# Designing a nanobody against a Halobacillus PH domain-containing protein

The target is a PH domain-containing protein from Halobacillus: MLICSHPIFERTRVIENNQQLYIEKENTLKLFETRVVSPKETFPLHAIHDVSYRKSSDMYGMLYLHTHKGVRAYMVKEDPDPWMKKLKACLLRN

The starting binder is a nanobody, numbered sequentially along its chain: QVQLQESGGGLVQAGGSLRLSCAASGSTFSENVMGWYRQAPGKQRELLASIFPDGKAFYADSVKDRFTISRDNAKNTVYLQINSLKPEDTAVYYCNSIDVDRWGFVDDYWGQGTQVTVSS

In silico complex, binder last:
């Protein structure tokens, strides 16, 4: 059962007219009762130690998943606190 | 471009302690998220601890009462103090750096590893 989602962004560099520009693609972090799903990976909840967030600029911040296999960084533009709180509640039950 | 070099590993008796060091060279150490990992023979590499530029640290539950991560931004060095060592702590220990630039690009850097062997 999907509990909630949060938008994440991936930037790709493009060169046009001797300028370096960015293309952004929106993707989603999905929290299910048993797992977190990202575009490239799925993490069972038992494989996640914690989640944290750092604001990087006025435009975006970075959400970090601290997983058994390593730290994963995701760009976010909206405050991820609601999503993080729900994940942390799920982690406490396991 | 970040280069990482671990040191401080070795052979130690159970109950002993070691302090691992990871010296970083590069322009962005004070902005990187640093981490320590280990890989025992036949097992997957696992995250032990991570530390943010402001000193906030996160730990795997299995080690948080015995291991301490710290950083010295002036020396471009991250440390892992490993206490009350057990034979099951025997592994290659790796340093990692996650660099997030101002444009949102994420790069991972890894050291070569340092061996820790704990005898009973």
């Amino acid at each position: 059962m999907l509990i909630c989602s949060h938008p994440i962004f991936e930037r790709t560099r493009v060169i046009e007219n001797n300028q370096q520009l960015y293309i952004e693609k929106e993707n989603t972090l999905k929290l299910f009762e048993t797992r977190v799903v990202s575009p490239k990976e799925t993490f069972p909840l038992h494989a996640i130690h914690d989640v944290s967030y750092r604001k990087s600029s006025d435009m975006y911040g970075m959400l970090y998943l601290h997983t058994h296999k390593g730290v994963r960084a995701y760009m976010v533009k909206e405050d991820p606190d609601p999503w993080m709180k729900k994940l942390k509640a799920c982690l406490l039950r396991n | 471009q970040v280069q990482l070099q671990e040191s401080g590993g070795g052979l130690v008796q159970a109950g002993g302690s070691l302090r691992l060091s990871c010296a970083a060279s590069g322009s962005t150490f004070s902005e990187n998220v640093m981490g320590w990992y280990r890989q025992a023979p036949g097992k997957q590499r696992e995250l032990l601890a991570s530390i943010f530029p402001d000193g906030k640290a996160f730990y795997a539950d299995s080690v948080k009462d015995r291991f301490t991560i710290s950083r010295d931004n002036a020396k471009n060095t991250v440390y892992l103090q490993i206490n009350s060592l057990k034979p099951e702590d025997t592994a290659v220990y790796y340093c990692n750096s996650i660099d997030v630039d101002r444009w949102g690009f994420v790069d991972d850097y890894w050291g070569q590893g340092t061996q820790v062997t704990v005898s009973s």

All structures and binding effects here are computed predictions, not measurements.

## Round 1: G104→P

Our model estimates that G104→P greatly diminishes binding. This CDR3 glycine only grazes target Y60 and M75, yet with proline no reliable complex emerges. The loop probably needs a backbone shape that glycine allows and proline forbids.

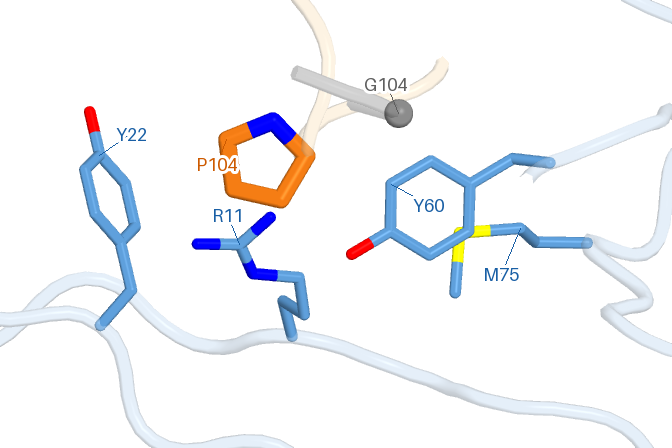
G104→P near target R11, Y22, Y60 and M75, with the old side chain gray, the new one orange and target residues blue. In every panel, a dashed line is a polar contact in that particular model; the discussion ignores those that don't recur across predictions.

## Round 2: V106→I/D108→T

For the V106→I/D108→T variant, the predicted verdict is an improved binder. In CDR3, V106 rests against target A73, and the longer isoleucine also reaches M62. Position 108 makes no lasting contact either way. Fuller hydrophobic packing is the likely explanation, though neither mutation is tested alone. This variant becomes the current lead.

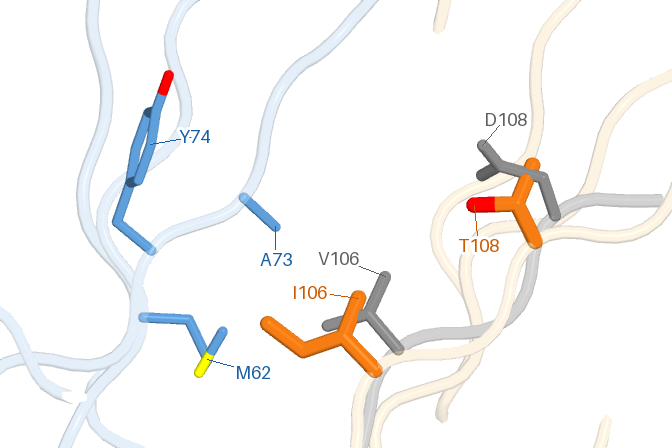
V106→I/D108→T with target M62, A73 and Y74.

## Round 3: F58→T/F105→E

The expected effect of F58→T/F105→E on affinity is detrimental. In CDR2, F58 covers target D50, S52 and H66, while threonine keeps only H66, adding a hydrogen bond. In CDR3, F105 lies across target R11, T12, R13 and Y22, but glutamate merely brushes the arginines. Opposite charge apparently does not make up for the lost packing.

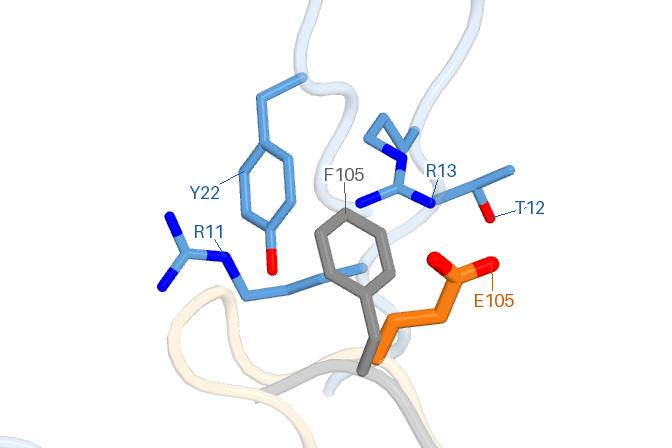
F105→E with target R11, T12, R13 and Y22.

## Round 4: K56→R

With K56→R on the binder, predicted binding is about level with the current lead. The CDR2 lysine has no stable partner, whereas arginine hydrogen-bonds to the backbone of target Y53. That bond may do little more than replace one to water, and K56 stays.

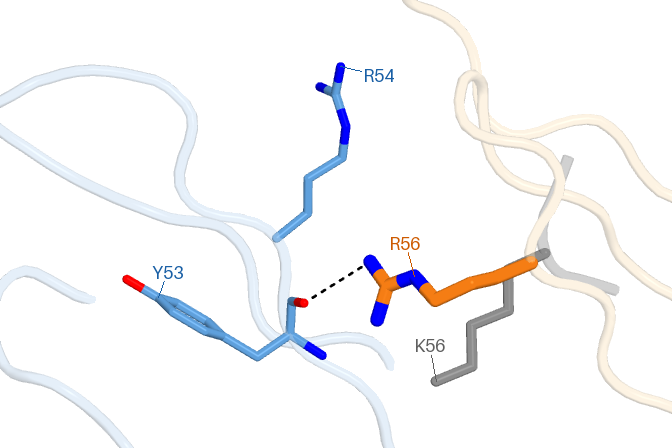
K56→R with target Y53 and R54.

## Round 5: S50→G/I98→F

Per the model, binding after S50→G/I98→F moves sharply downward. Glycine removes the hydrogen bond from CDR2 to target H66, while phenylalanine in CDR3 meets target V71, as isoleucine does. Binder F52 also loses target H66, and binder F58 trades target D50 for V71. The ring may crowd its neighbours, or glycine may loosen CDR2.

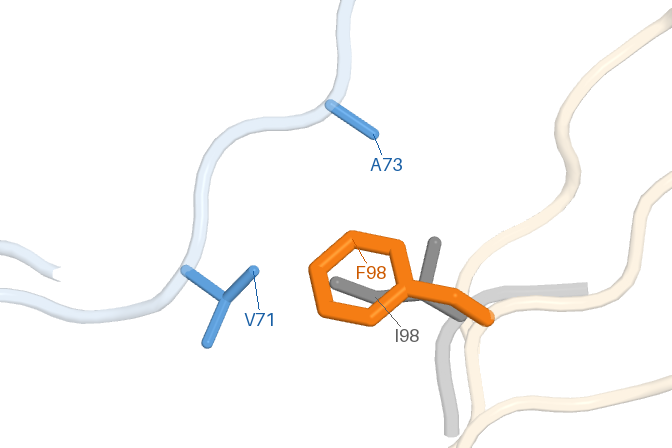
I98→F with target V71 and A73.

## Round 6: F58→Y/F105→Y

F58→Y/F105→Y is a predicted regression from the current lead. Each ring gains only a hydroxyl. Binder Y58 keeps the same partners, but Y105 gives up target T12 and Y22, retaining R11 and R13. This suggests a polar tip fits poorly at 105, although either mutation could contribute.

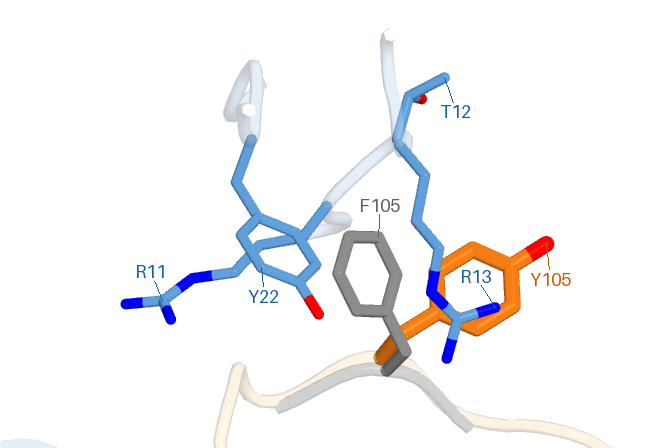
F105→Y with target R11, T12, R13 and Y22.

## Round 7: V33→G/S50→A

Our model estimates that V33→G/S50→A leaves binding essentially unchanged. CDR1 loses its contact with target Y64, and alanine exchanges the hydrogen bond to target H66 for light contact with H66 and V71. Neither original interaction seems essential, so losing that bond is unlikely to explain round 5 alone. The current lead stands.

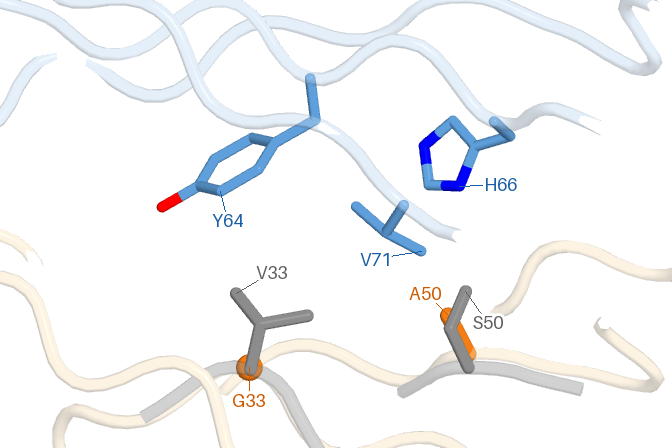
V33→G/S50→A with target Y64, H66 and V71.

## Round 8: Y59→G/I98→Y

For Y59→G/I98→Y, the computed verdict is an impaired binder. Binder Y98 keeps target V71, hydrogen-bonds to its backbone and reaches A73. However, glycine loses CDR2's faint contact with target H49, and binder P53 leaves target R54. Removing Y59 may weaken the nanobody's own structure, or a ring at 98 may be too bulky.

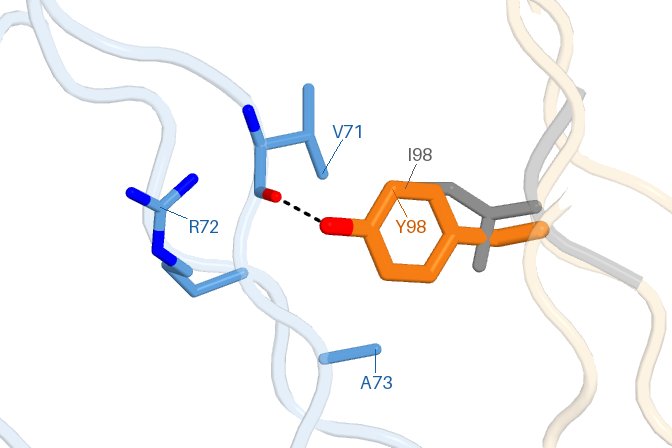
I98→Y with target V71, R72 and A73.

## Round 9: F58→T

On its own, F58→T has a detrimental expected effect on affinity. Threonine hydrogen-bonds to target H66 but abandons D50 and S52, and binder S50 loses its own bond to H66. In this setting, the ring's broad coverage seems worth more. This mutation could therefore account for at least part of round 3's result.

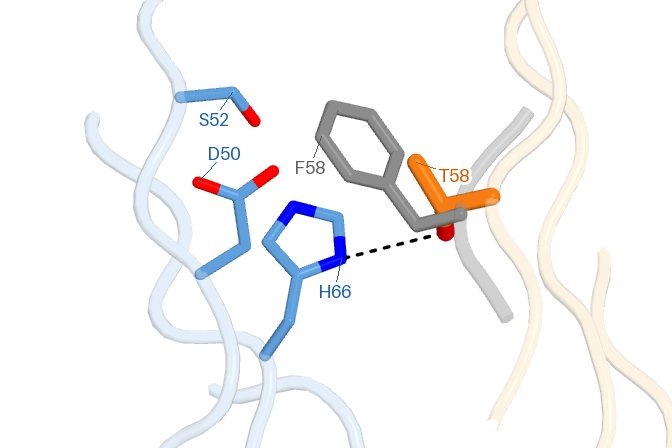
F58→T with target D50, S52 and H66.

## Round 10: I98→L/D107→Q

With I98→L/D107→Q, modelled binding stays flat against the current lead. Leucine holds target V71 and adds A73, while position 107 only skims target R13 with either side chain. Binder D101 loses its backbone hydrogen bond to target Y60. A similarly sized aliphatic residue appears acceptable at 98, but the pair is not kept.

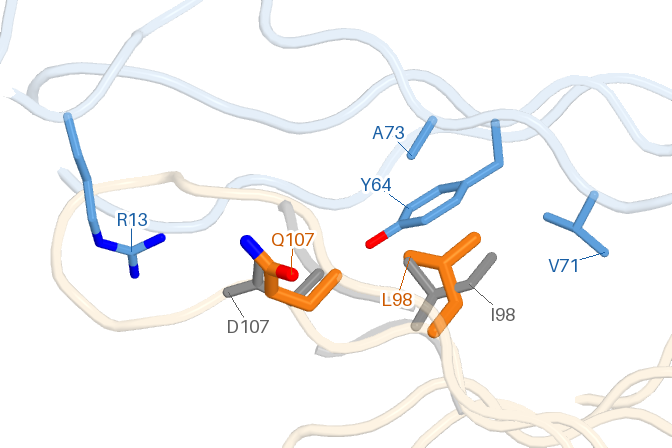
I98→L/D107→Q with target R13, Y64, V71 and A73.

## Round 11: F52→L

Per the model, binding after F52→L moves upward. The CDR2 phenylalanine presses against target R54, Y64 and H66, whereas leucine sits lightly by S52, Y64 and H66. Framework L47 of the binder gains target T67. These contacts do not readily explain the gain, though a smaller side chain may let the surfaces settle together. This variant becomes the current lead.

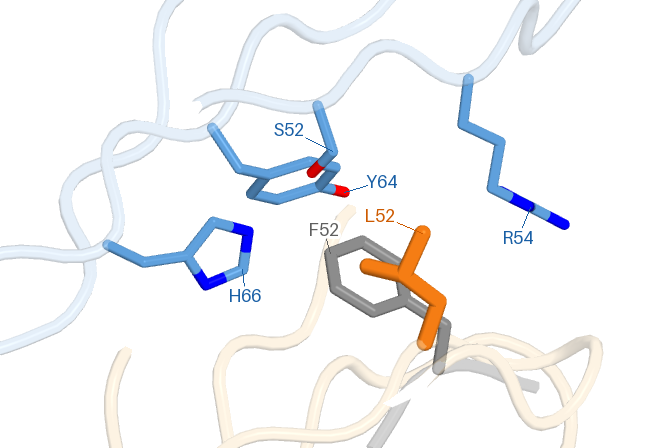
F52→L with target S52, R54, Y64 and H66.

## Round 12: P53→E

P53→E brings no clear predicted change from the current lead. Like the CDR2 proline, glutamate lies against target R54, and it adds a salt bridge. Binder D107 also pairs with target R13, while binder L47 loses target T67. The cost of stripping water from these charges may offset their attraction. P53 stays.

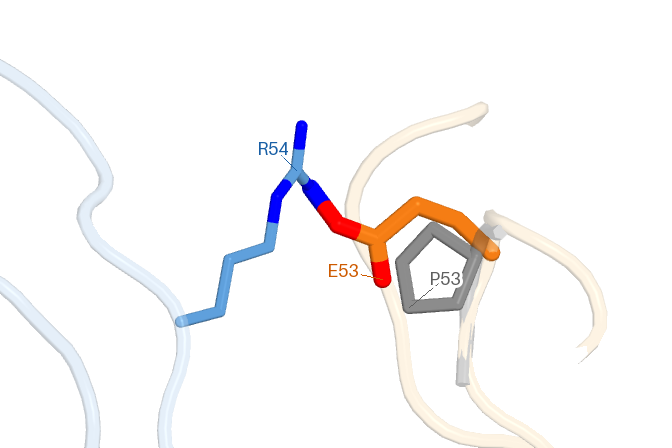
P53→E with target R54.

## Round 13: F58→T/F105→I

Our model estimates that F58→T/F105→I boosts binding. Threonine again keeps only target H66. Isoleucine releases target R13 but holds R11, T12 and Y22, and binder W103 now meets Y22 too. Since F58→T alone is unfavorable in round 9, a better nonpolar fit around I105 is the likelier cause. However, the binder now carries L52, which could alter the effect of T58. Both mutations join the current lead.

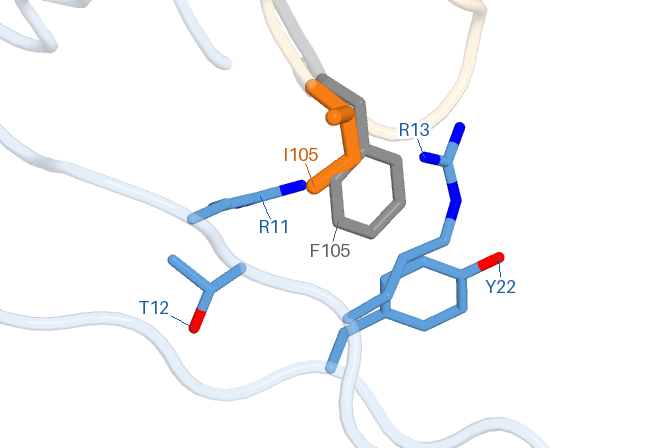
F105→I with target R11, T12, R13 and Y22.

## Round 14: T58→G/I105→Q

For T58→G/I105→Q, the predicted verdict is a severely impaired binder. Glycine gives up target H66, and glutamine loses T12 and Y22, staying only loosely near R11 and R13. Binder W103 gains a hydrogen bond to target Y22, but binder D101 loses its salt bridge to target R13. Two packing sites weaken together, which probably explains the size of the drop.

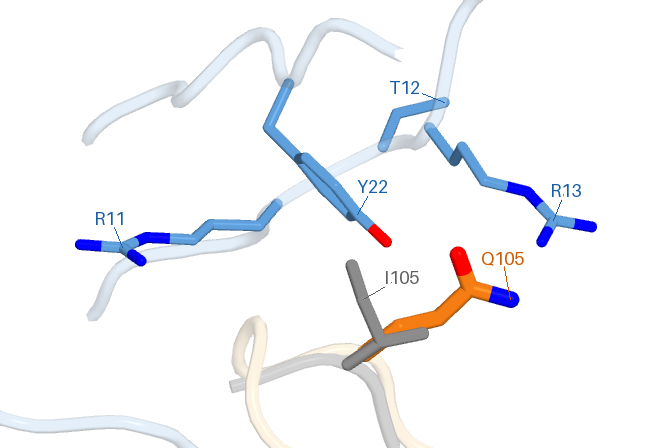
I105→Q with target R11, T12, R13 and Y22.

## Round 15: D107→W

No real effect on affinity is expected from D107→W. Neither side chain at this CDR3 position engages the target consistently, though binder D101 loses its salt bridge to target R13. A large hydrophobic group presumably adds little without a surface to cover, and D107 stays.

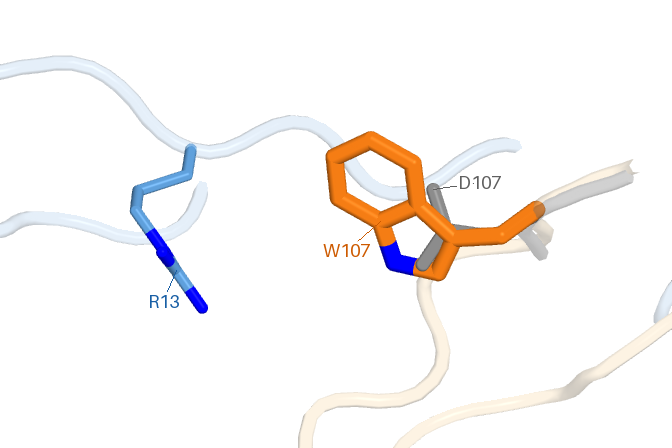
D107→W with target R13.

## Round 16: L52→N/P53→Y

With L52→N/P53→Y, predicted binding is down against the current lead. Binder L52, now nestled against target S52, loses that contact as asparagine, and tyrosine holds target R54 more loosely than proline does. Compact nonpolar packing may matter here. Losing proline need not itself be costly, as round 12 shows.

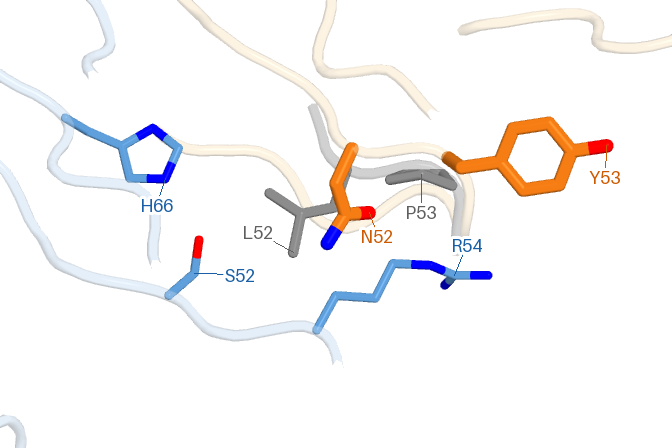
L52→N/P53→Y with target S52, R54 and H66.

## Round 17: V33→L

Per the model, binding after V33→L moves neither clearly up nor down. Leucine keeps target Y64 and reaches V71, and binder L52 also comes against Y64. Together with round 7, this suggests that position 33 tolerates a range of sizes. V33 stays.

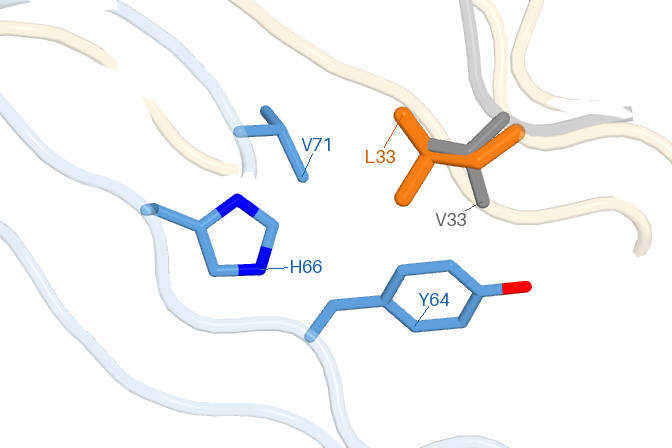
V33→L with target Y64, H66 and V71.

## The final design

The best design comes from round 13 and carries F52→L/F58→T/F105→I/V106→I/D108→T. It is predicted to bind far better than the start, with a confidently modelled interface.

Its sequence is: QVQLQESGGGLVQAGGSLRLSCAASGSTFSENVMGWYRQAPGKQRELLASILPDGKATYADSVKDRFTISRDNAKNTVYLQINSLKPEDTAVYYCNSIDVDRWGIIDTYWGQGTQVTVSS

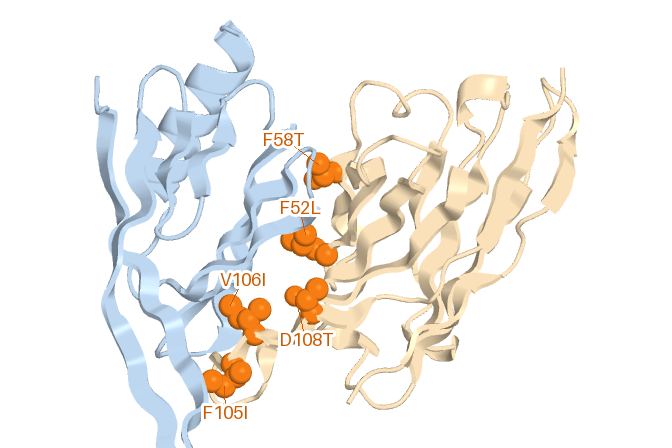
The final complex, with the target pale blue, the binder pale orange and side chains that differ from the start as orange spheres.

## What this target wants from a binder

The predictions favor nonpolar packing across the target's strands. In CDR3, binder I105 covers target R11, T12 and Y22, with W103 alongside bonding to R11 through the backbone. Binder I106 and V100 share target M62, and I106 also covers A73. Binder position 98 appears to suit isoleucine or leucine against target V71. Framework Y37 and L47, never mutated here, clasp target G70 and V71 and bond to the target backbone.

In CDR2, the predictions favor leucine over phenylalanine at 52, beside target S52. Position 58 seems to need a side chain against target H66: phenylalanine is preferred early, while threonine serves alongside L52 and I105. Binder E31 and D101 form salt bridges with target R54 and R13, but the extra polar bonds from binder 53 and 56 bring no predicted gain.

The clearest thing to avoid is proline at binder 104. The predictions also disfavor variants with glutamate, glutamine or tyrosine at 105, rings at 98, asparagine at 52 with tyrosine at 53, or glycine at 50, 58 or 59. Those warnings all come from paired mutations, so the share of each substitution remains uncertain.